Designing a minibinder for an Anaerococcus AraC effector-binding domain protein

A surface that mixes aromatic rings with charged side chains poses a double problem: a partner must cover the nonpolar faces without leaving nearby polar groups stripped of water and unpaired. The site considered here, on an AraC effector-binding domain-containing protein from Anaerococcus, is such a surface, and the starting binder is a 74-residue helical protein. All structures and effects on binding below are computed, and none has been tested by experiment.

Target sequence: MQVNVDKKLAFKIAGQSFTIKNREDAEDIKKEFLKEYEELIKSFGSAFGLMEYNAIDQNYNYFIGFEICDPDLIENNNFIINEIPESTYLEVPVDTDGGIKEAYRYTYEDYFPNKKYFHGLGPDIEFYQYDEENNSIGNTKLFICLRENPHA

Starting binder: MSEEQRERLERLLEELEIAQSNYEYQERYLEELEENAEDGDDEDDIFFARIRLVEIRDDIEVLAEEIEEILESQ

The predicted pose of the binder on its target:
């Protein structure tokens, strides 16, 4: 697995927020969103899924939407704005036979135990890309927020 | 300590207790999954349980650091 550590500037996503109990519950939400907004995905070329656990409430927030530069360009009243601060990320490719599950497994079971970085405070970010050649939408990257070990 | 800091400290301590209890529950759940696992049938459940343990531990670390910062600023 070849991975990169890189800084990503702050960005904004217009989309929808869902509270779910388990990570796997997001799959049906993702499928319905990508189907409902297929033309927007083709126009933007890509979409983002953000996953964040809350240990106090014992649930996840799953946010799915489109990167935007100007929030005033949103004409859809079903969308809200999520602002993602500048941060450092582990970029993990998802173009292998293992798919998104293997990217998560590598990150949590191989990368974090053997590196000086800890999981950062931001959401896990899934990148969905429209493949014009196959007329399909799929996960192509995973971005995992990092923070440095203060004792490094 | 200001009244505002005391209220924040009390909330953080309550949240830490909740997160620690959640971690202990999830740890036992994972142990049960691993003990009762049939080959291949529970791989996704075990995988997601392991991720959740990391997620809970990260929240606990953040809470502990915030509490420590308040106590050290006194």

The binder's second helix supplies most of the contacts, while its first helix meets the target around residues 53 to 58. Each trial makes substitutions in the best design so far, initially the starting binder.

Trial 1. In silico, E55Q should lower affinity for the target. E55, on the binder's second helix, forms a salt bridge with target R23 and a hydrogen bond to target Y60, though it lies near the target's acidic D124. The variant has no reliable pose, but losing the salt bridge may cost more than relieving the repulsion gains.

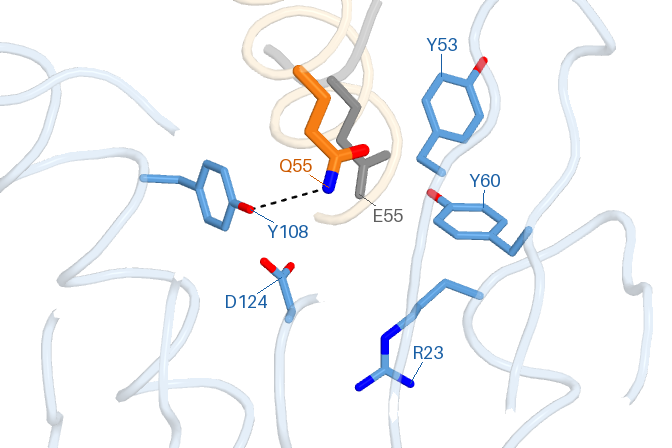
E55Q beside target R23, Y53, Y60 and D124, with the old side chain gray, the new one orange and target residues blue. The close-ups each come from a single predicted structure, whose polar contacts are dashed; a bond that most other predictions lack is treated as absent in the text.

Trial 2. For F47A, the prediction is that binding falls sharply. The binder's F47, early in the second helix, rests against K101, Y104 and R105 of a target helix. Alanine probably leaves their hydrocarbon surfaces uncovered, although the new arrangement is uncertain.

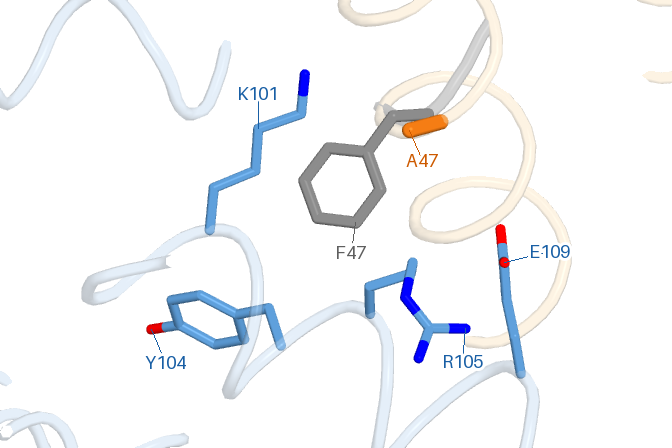
F47A, laid onto the earlier design's pose, with target K101, Y104 and R105.

Trial 3. With R52Q, the binder's modeled hold on the target loosens. This second-helix arginine hydrogen-bonds to the target's K21 backbone, N22 and Y60, and lies against its Y53. No dependable pose emerges for glutamine, which is plausibly too short to span those partners.

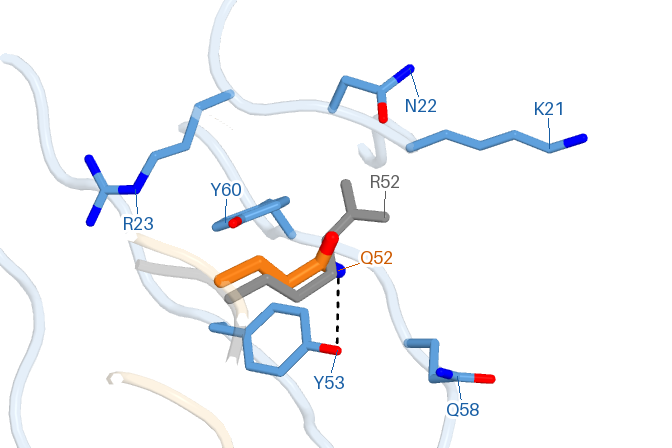
R52Q among target K21, N22, Y53 and Y60.

Trial 4. I18V/F47E is expected to lower affinity greatly. Valine shortens a first-helix side chain that touches target I56, while glutamate replaces the ring beside target K101, Y104 and R105. Any attraction to those basic residues seems insufficient to offset lost packing, but the pose is unresolved and neither substitution can be blamed alone.

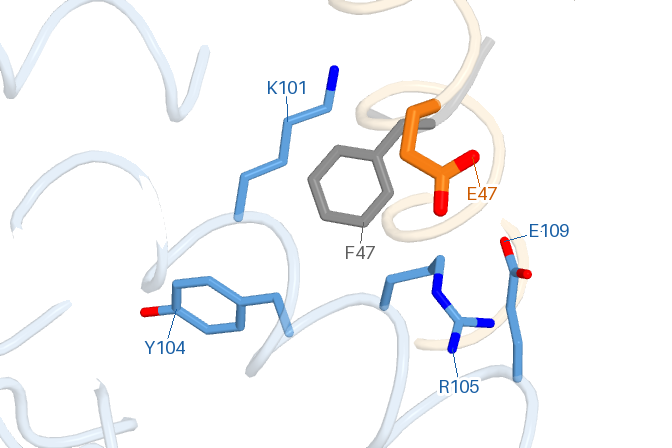
F47E near target K101, Y104, R105 and E109.

Trial 5. The computed call for I56L/E65D is that binding is far down. The binder's I56 packs against target Y53 and A55, and its E65 pairs with target R147. Altered branching or a shorter acidic arm could spoil these second-helix contacts; without a trustworthy pose or separate variants, the cause stays open.

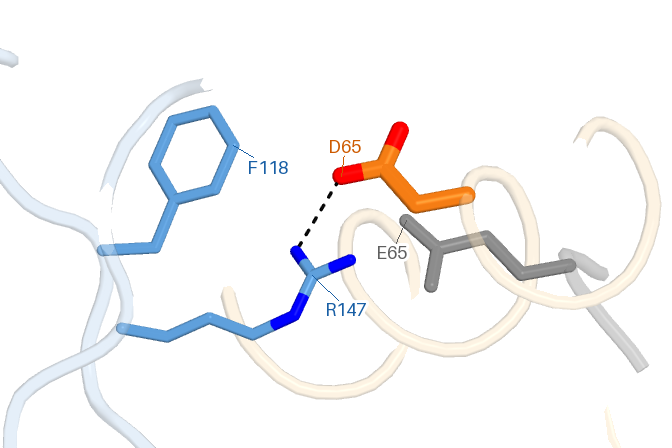
E65D with target F118 and R147.

Trial 6. With F48M, the binder's grip is predicted to weaken. The second-helix phenylalanine lies across target R23 and E24. Flexible methionine may cover them less steadily, though the variant cannot be placed with confidence.

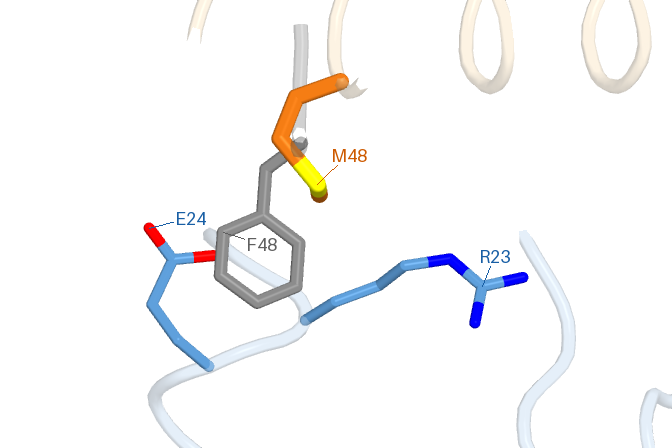
F48M beside target R23 and E24.

Trial 7. In silico, A19G/F47M should reduce affinity. The binder's A19 only grazes target A55 and I56, but glycine could destabilize the first helix, while methionine gives up the ring against target K101, Y104 and R105. Either may contribute, and the new contacts are uncertain.

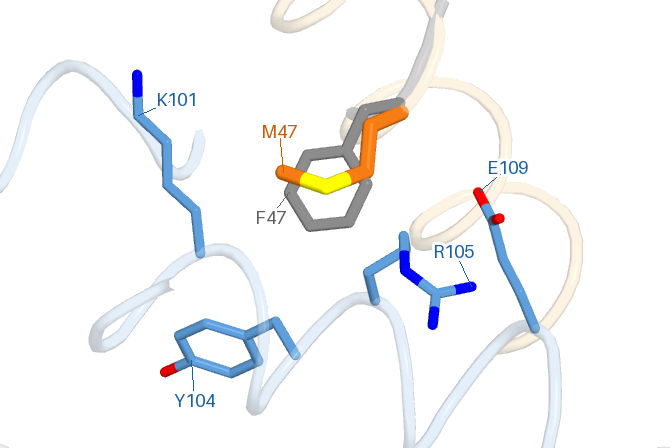
F47M with target K101, Y104 and R105.

Trial 8. For N22K, predicted binding drops steeply. The first-helix asparagine hydrogen-bonds to the target's Y53 and A55 backbone and touches its Q58. The variant finds no convincing pose, perhaps because lysine is longer and lacks the amide's ability to both donate and accept hydrogen bonds.

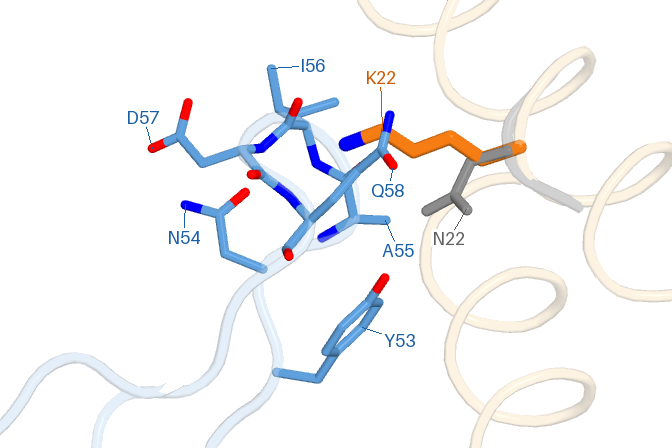
N22K, laid onto the earlier design's pose, with target Y53, A55 and Q58.

Trial 9. With V54Y, the modeled hold tightens greatly. Valine, midway along the second helix, touches target Y108; tyrosine keeps that contact and also packs against and hydrogen-bonds to target E109. The binder's D58 gains a hydrogen bond to target Y108, although its N22 loses the bond to target Y53 and its F47 leaves target Y104. Broader coverage by the ring probably outweighs these losses. V54Y is carried forward.

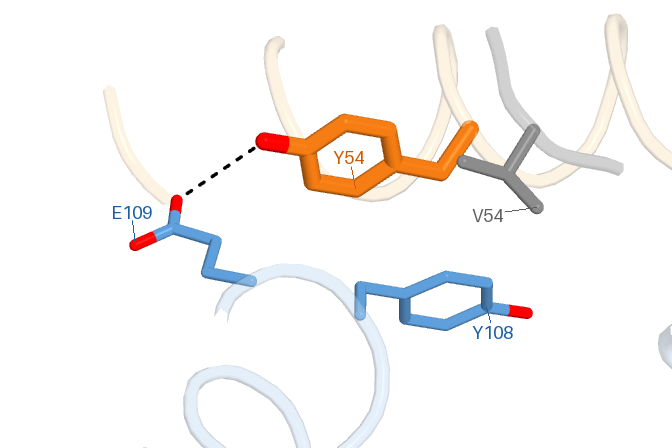
V54Y beside target Y108 and E109.

Trial 10. F47L/E55H is computed to raise affinity. The pose shifts, and leucine meets target Y104, R105 and E109, where phenylalanine touched K101. Histidine gives up glutamate's links to target R23, Y53 and Y60, instead hydrogen-bonding to target Y108 and D124 and resting against H119. The binder's D44 gains a salt bridge to target R105, while its R52 loses bonds to target K21 and N22, and its Y54 loses the bond to target E109. A hydrogen-bond donor plausibly suits target D124 better than another acid does, but the credit cannot be divided. Both substitutions are kept.

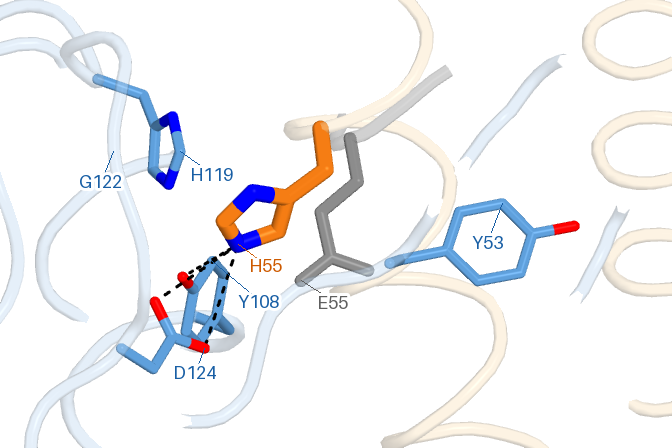
E55H, with the old binder laid onto the new pose, among target Y108, H119 and D124.

Trial 11. The prediction for A19F/L47V is much weaker binding. Phenylalanine adds bulk where alanine only brushes target A55 and I56, and valine shortens the side chain facing target Y104, R105 and E109. Crowding, lost reach or both could be responsible, and no reliable pose distinguishes them.

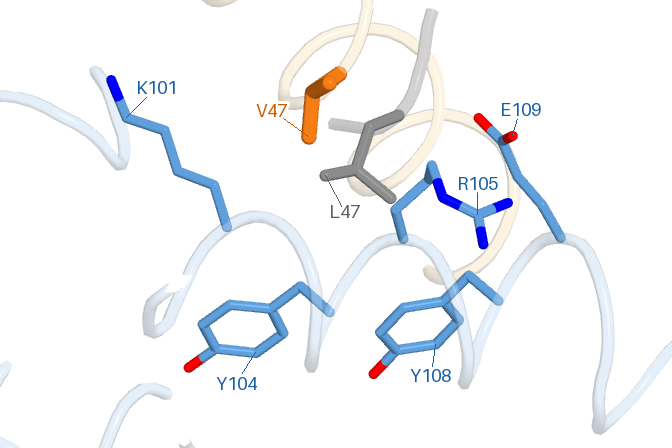
L47V near target Y104, R105 and E109.

Trial 12. With I51M, the predicted hold loosens markedly. Methionine keeps this second-helix position against target Y104 and Y108 and adds target Y60, while the binder's H55 gains contact with target Y53 but loses its hydrogen bond to target Y108. The longer, more flexible chain may disturb the neighboring histidine, so touching more residues need not help.

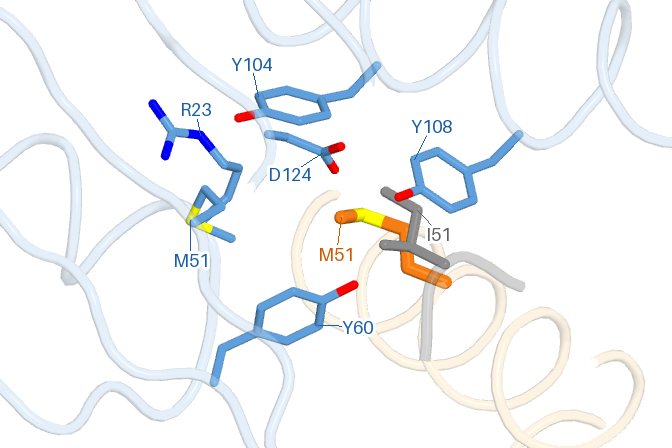
Binder I51M among target Y60, Y104 and Y108.

Trial 13. In silico, Y25R should leave affinity about the same. The first-helix tyrosine has no persistent target contact, whereas arginine hydrogen-bonds to target Q58, and the binder's D59 gains a bond to the target's A55 backbone. These bonds may merely replace ones made with water. The substitution is not kept.

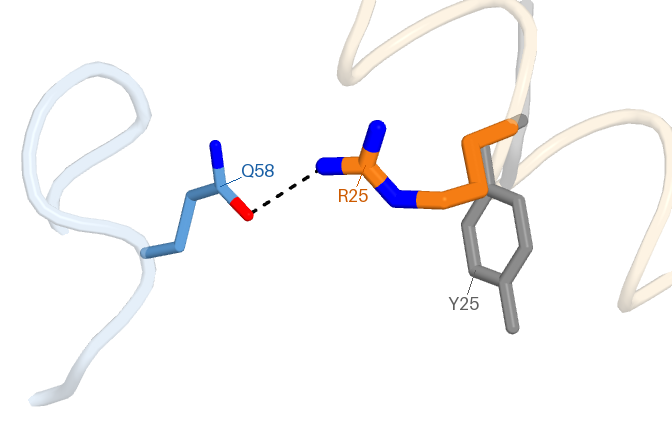
Y25R beside target Q58.

Trial 14. For Y54W/E65M, computed binding is far down. Tryptophan meets target Y108, F112 and H119, as tyrosine now does, and neither residue at binder position 65 holds a steady contact. The binder's D44 loses its salt bridge to target R105, while its D59 gains a bond to the target's A55 backbone. These changes do not clearly explain so large a loss.

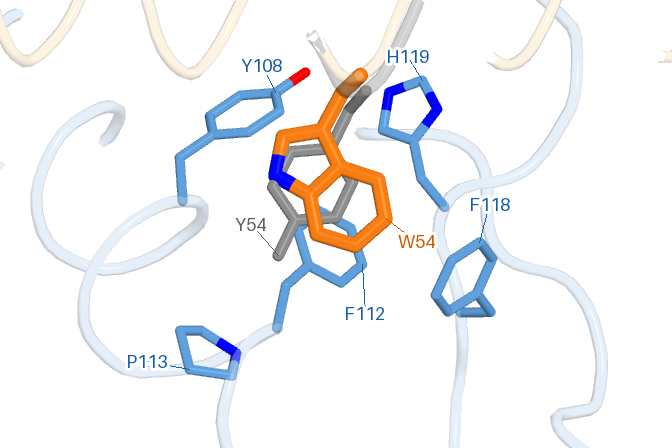
Y54W with target Y108, F112 and H119.

Trial 15. With D59Q, the binder's hold is predicted to tighten. Aspartate on the second helix simply rests against target A55; glutamine also hydrogen-bonds to the backbone of target Y53 and A55. Next to it, the binder's D58 settles against target H119 and G120. A longer, neutral amide likely suits this backbone because it can donate as well as accept. D59Q joins the best design so far.

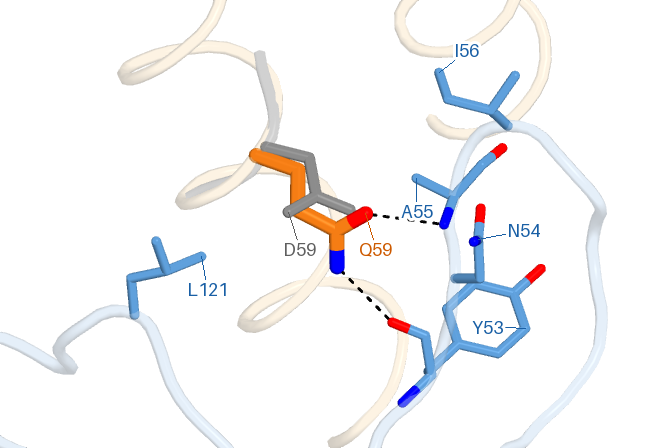
D59Q near target Y53, N54 and A55.

Trial 16. F48L is not expected to alter affinity appreciably. Leucine retains phenylalanine's contact with target R23 and drops the one with E24, suggesting that an aromatic ring is dispensable in this setting. The best design so far keeps F48.

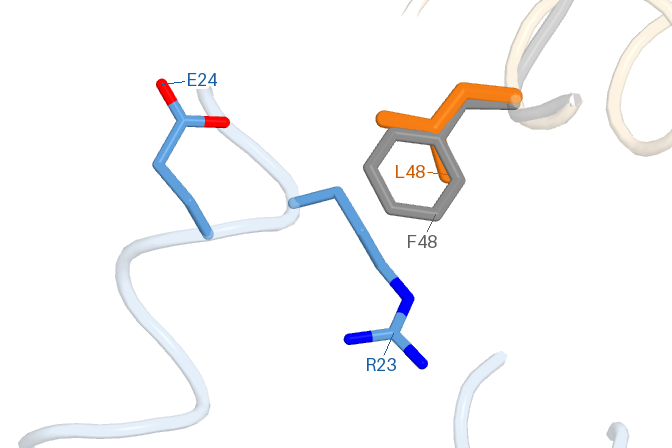
F48L beside target R23 and E24.

Trial 17. The computed call for F48Y is that binding is essentially flat. Tyrosine likewise touches target R23 but not E24, and its hydroxyl finds no partner, so it is not adopted. The earlier loss with methionine may reflect that residue's flexibility or the different design in which it was tried.

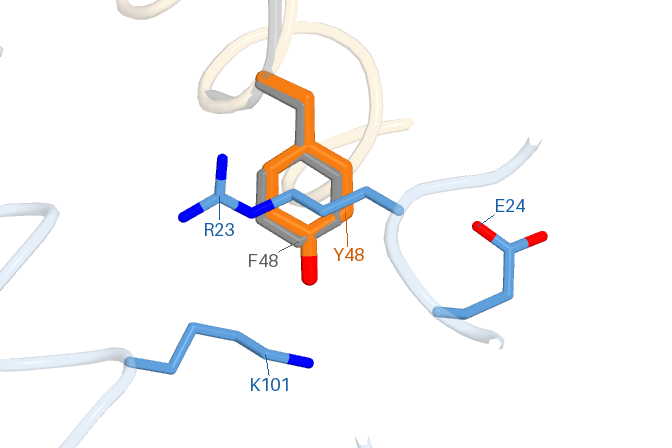
F48Y with target R23, E24 and K101.

Trial 18. With L47Y, the modeled grip weakens greatly. Leucine fits against target Y104, R105 and E109, whereas the tyrosine variant has no well-defined placement. Since phenylalanine occupies this position in earlier designs, the difficulty may be the added hydroxyl or less room for a ring in the shifted pose.

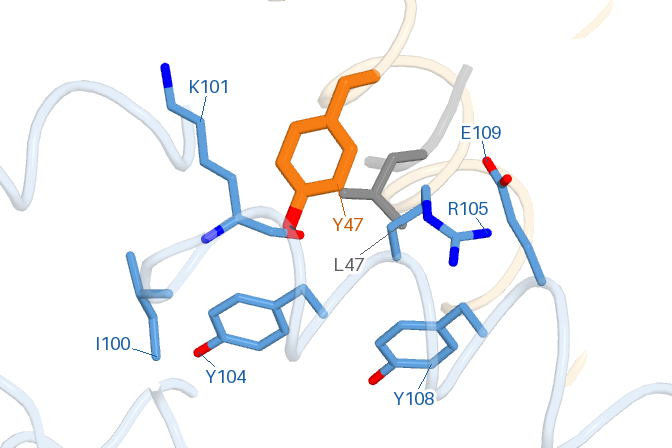
L47Y among target K101, Y104, R105 and E109.

Trial 19. In silico, Y54I should lower affinity. Isoleucine still touches target Y108 and H119 but no longer reaches F112. The binder's R50 also loses packing against target E109, as does its D58 against target H119 and G120. Tyrosine thus appears both to cover the aromatic patch and to help seat its neighbors, and it stays.

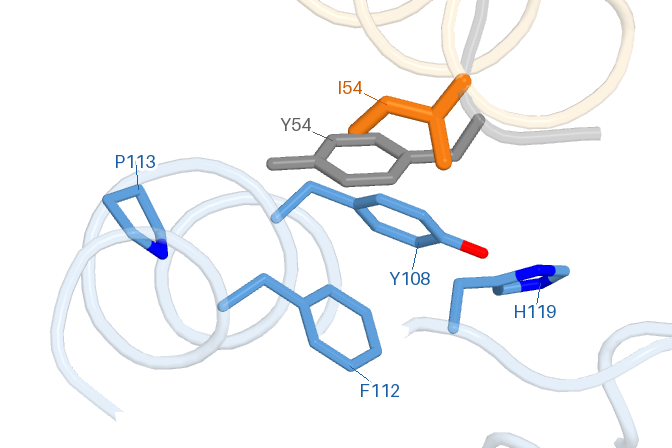
Y54I beside target Y108, F112 and H119.

The best design overall is that of trial 15, carrying F47L/V54Y/E55H/D59Q. It is predicted to bind far better than the starting binder, and its interface is modeled with confidence.

Final binder: MSEEQRERLERLLEELEIAQSNYEYQERYLEELEENAEDGDDEDDILFARIRLYHIRDQIEVLAEEIEEILESQ

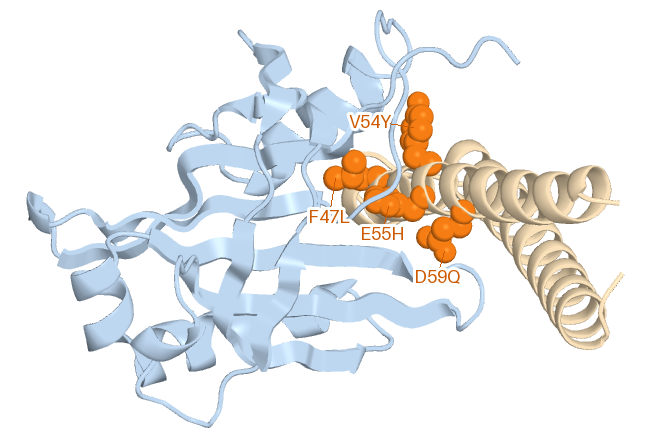
The whole final complex, with the target pale blue, the binder pale orange and the side chains that differ from the start as orange spheres.

For this target, the predictions favor a binder helix with closely fitted nonpolar and aromatic side chains: leucine at 47 against target Y104 and R105, isoleucine at 51 against target Y104 and Y108, and tyrosine at 54 across target Y108, F112 and H119. Beside these, they favor polar groups able to donate hydrogen bonds: glutamine at 59 for the backbone of target Y53 and A55, and histidine at 55 for target Y108 and D124, although H55 and L47 are introduced only as a pair. They also favor keeping the binder's N22 and R52, which bond to target Y53 and Y60 respectively. At the edges, the binder's D44, R50 and E61 meet opposite charges, though their importance is not separately tested, and its position 48 accepts phenylalanine, leucine or tyrosine.

The predictions disfavor alanine or tyrosine at binder position 47, methionine at 48 or 51, valine or isoleucine at 54, lysine at 22, and glutamine at 52 or 55. Across the site, they favor side chains whose shape and hydrogen bonding match the local surface over those that merely add contacts.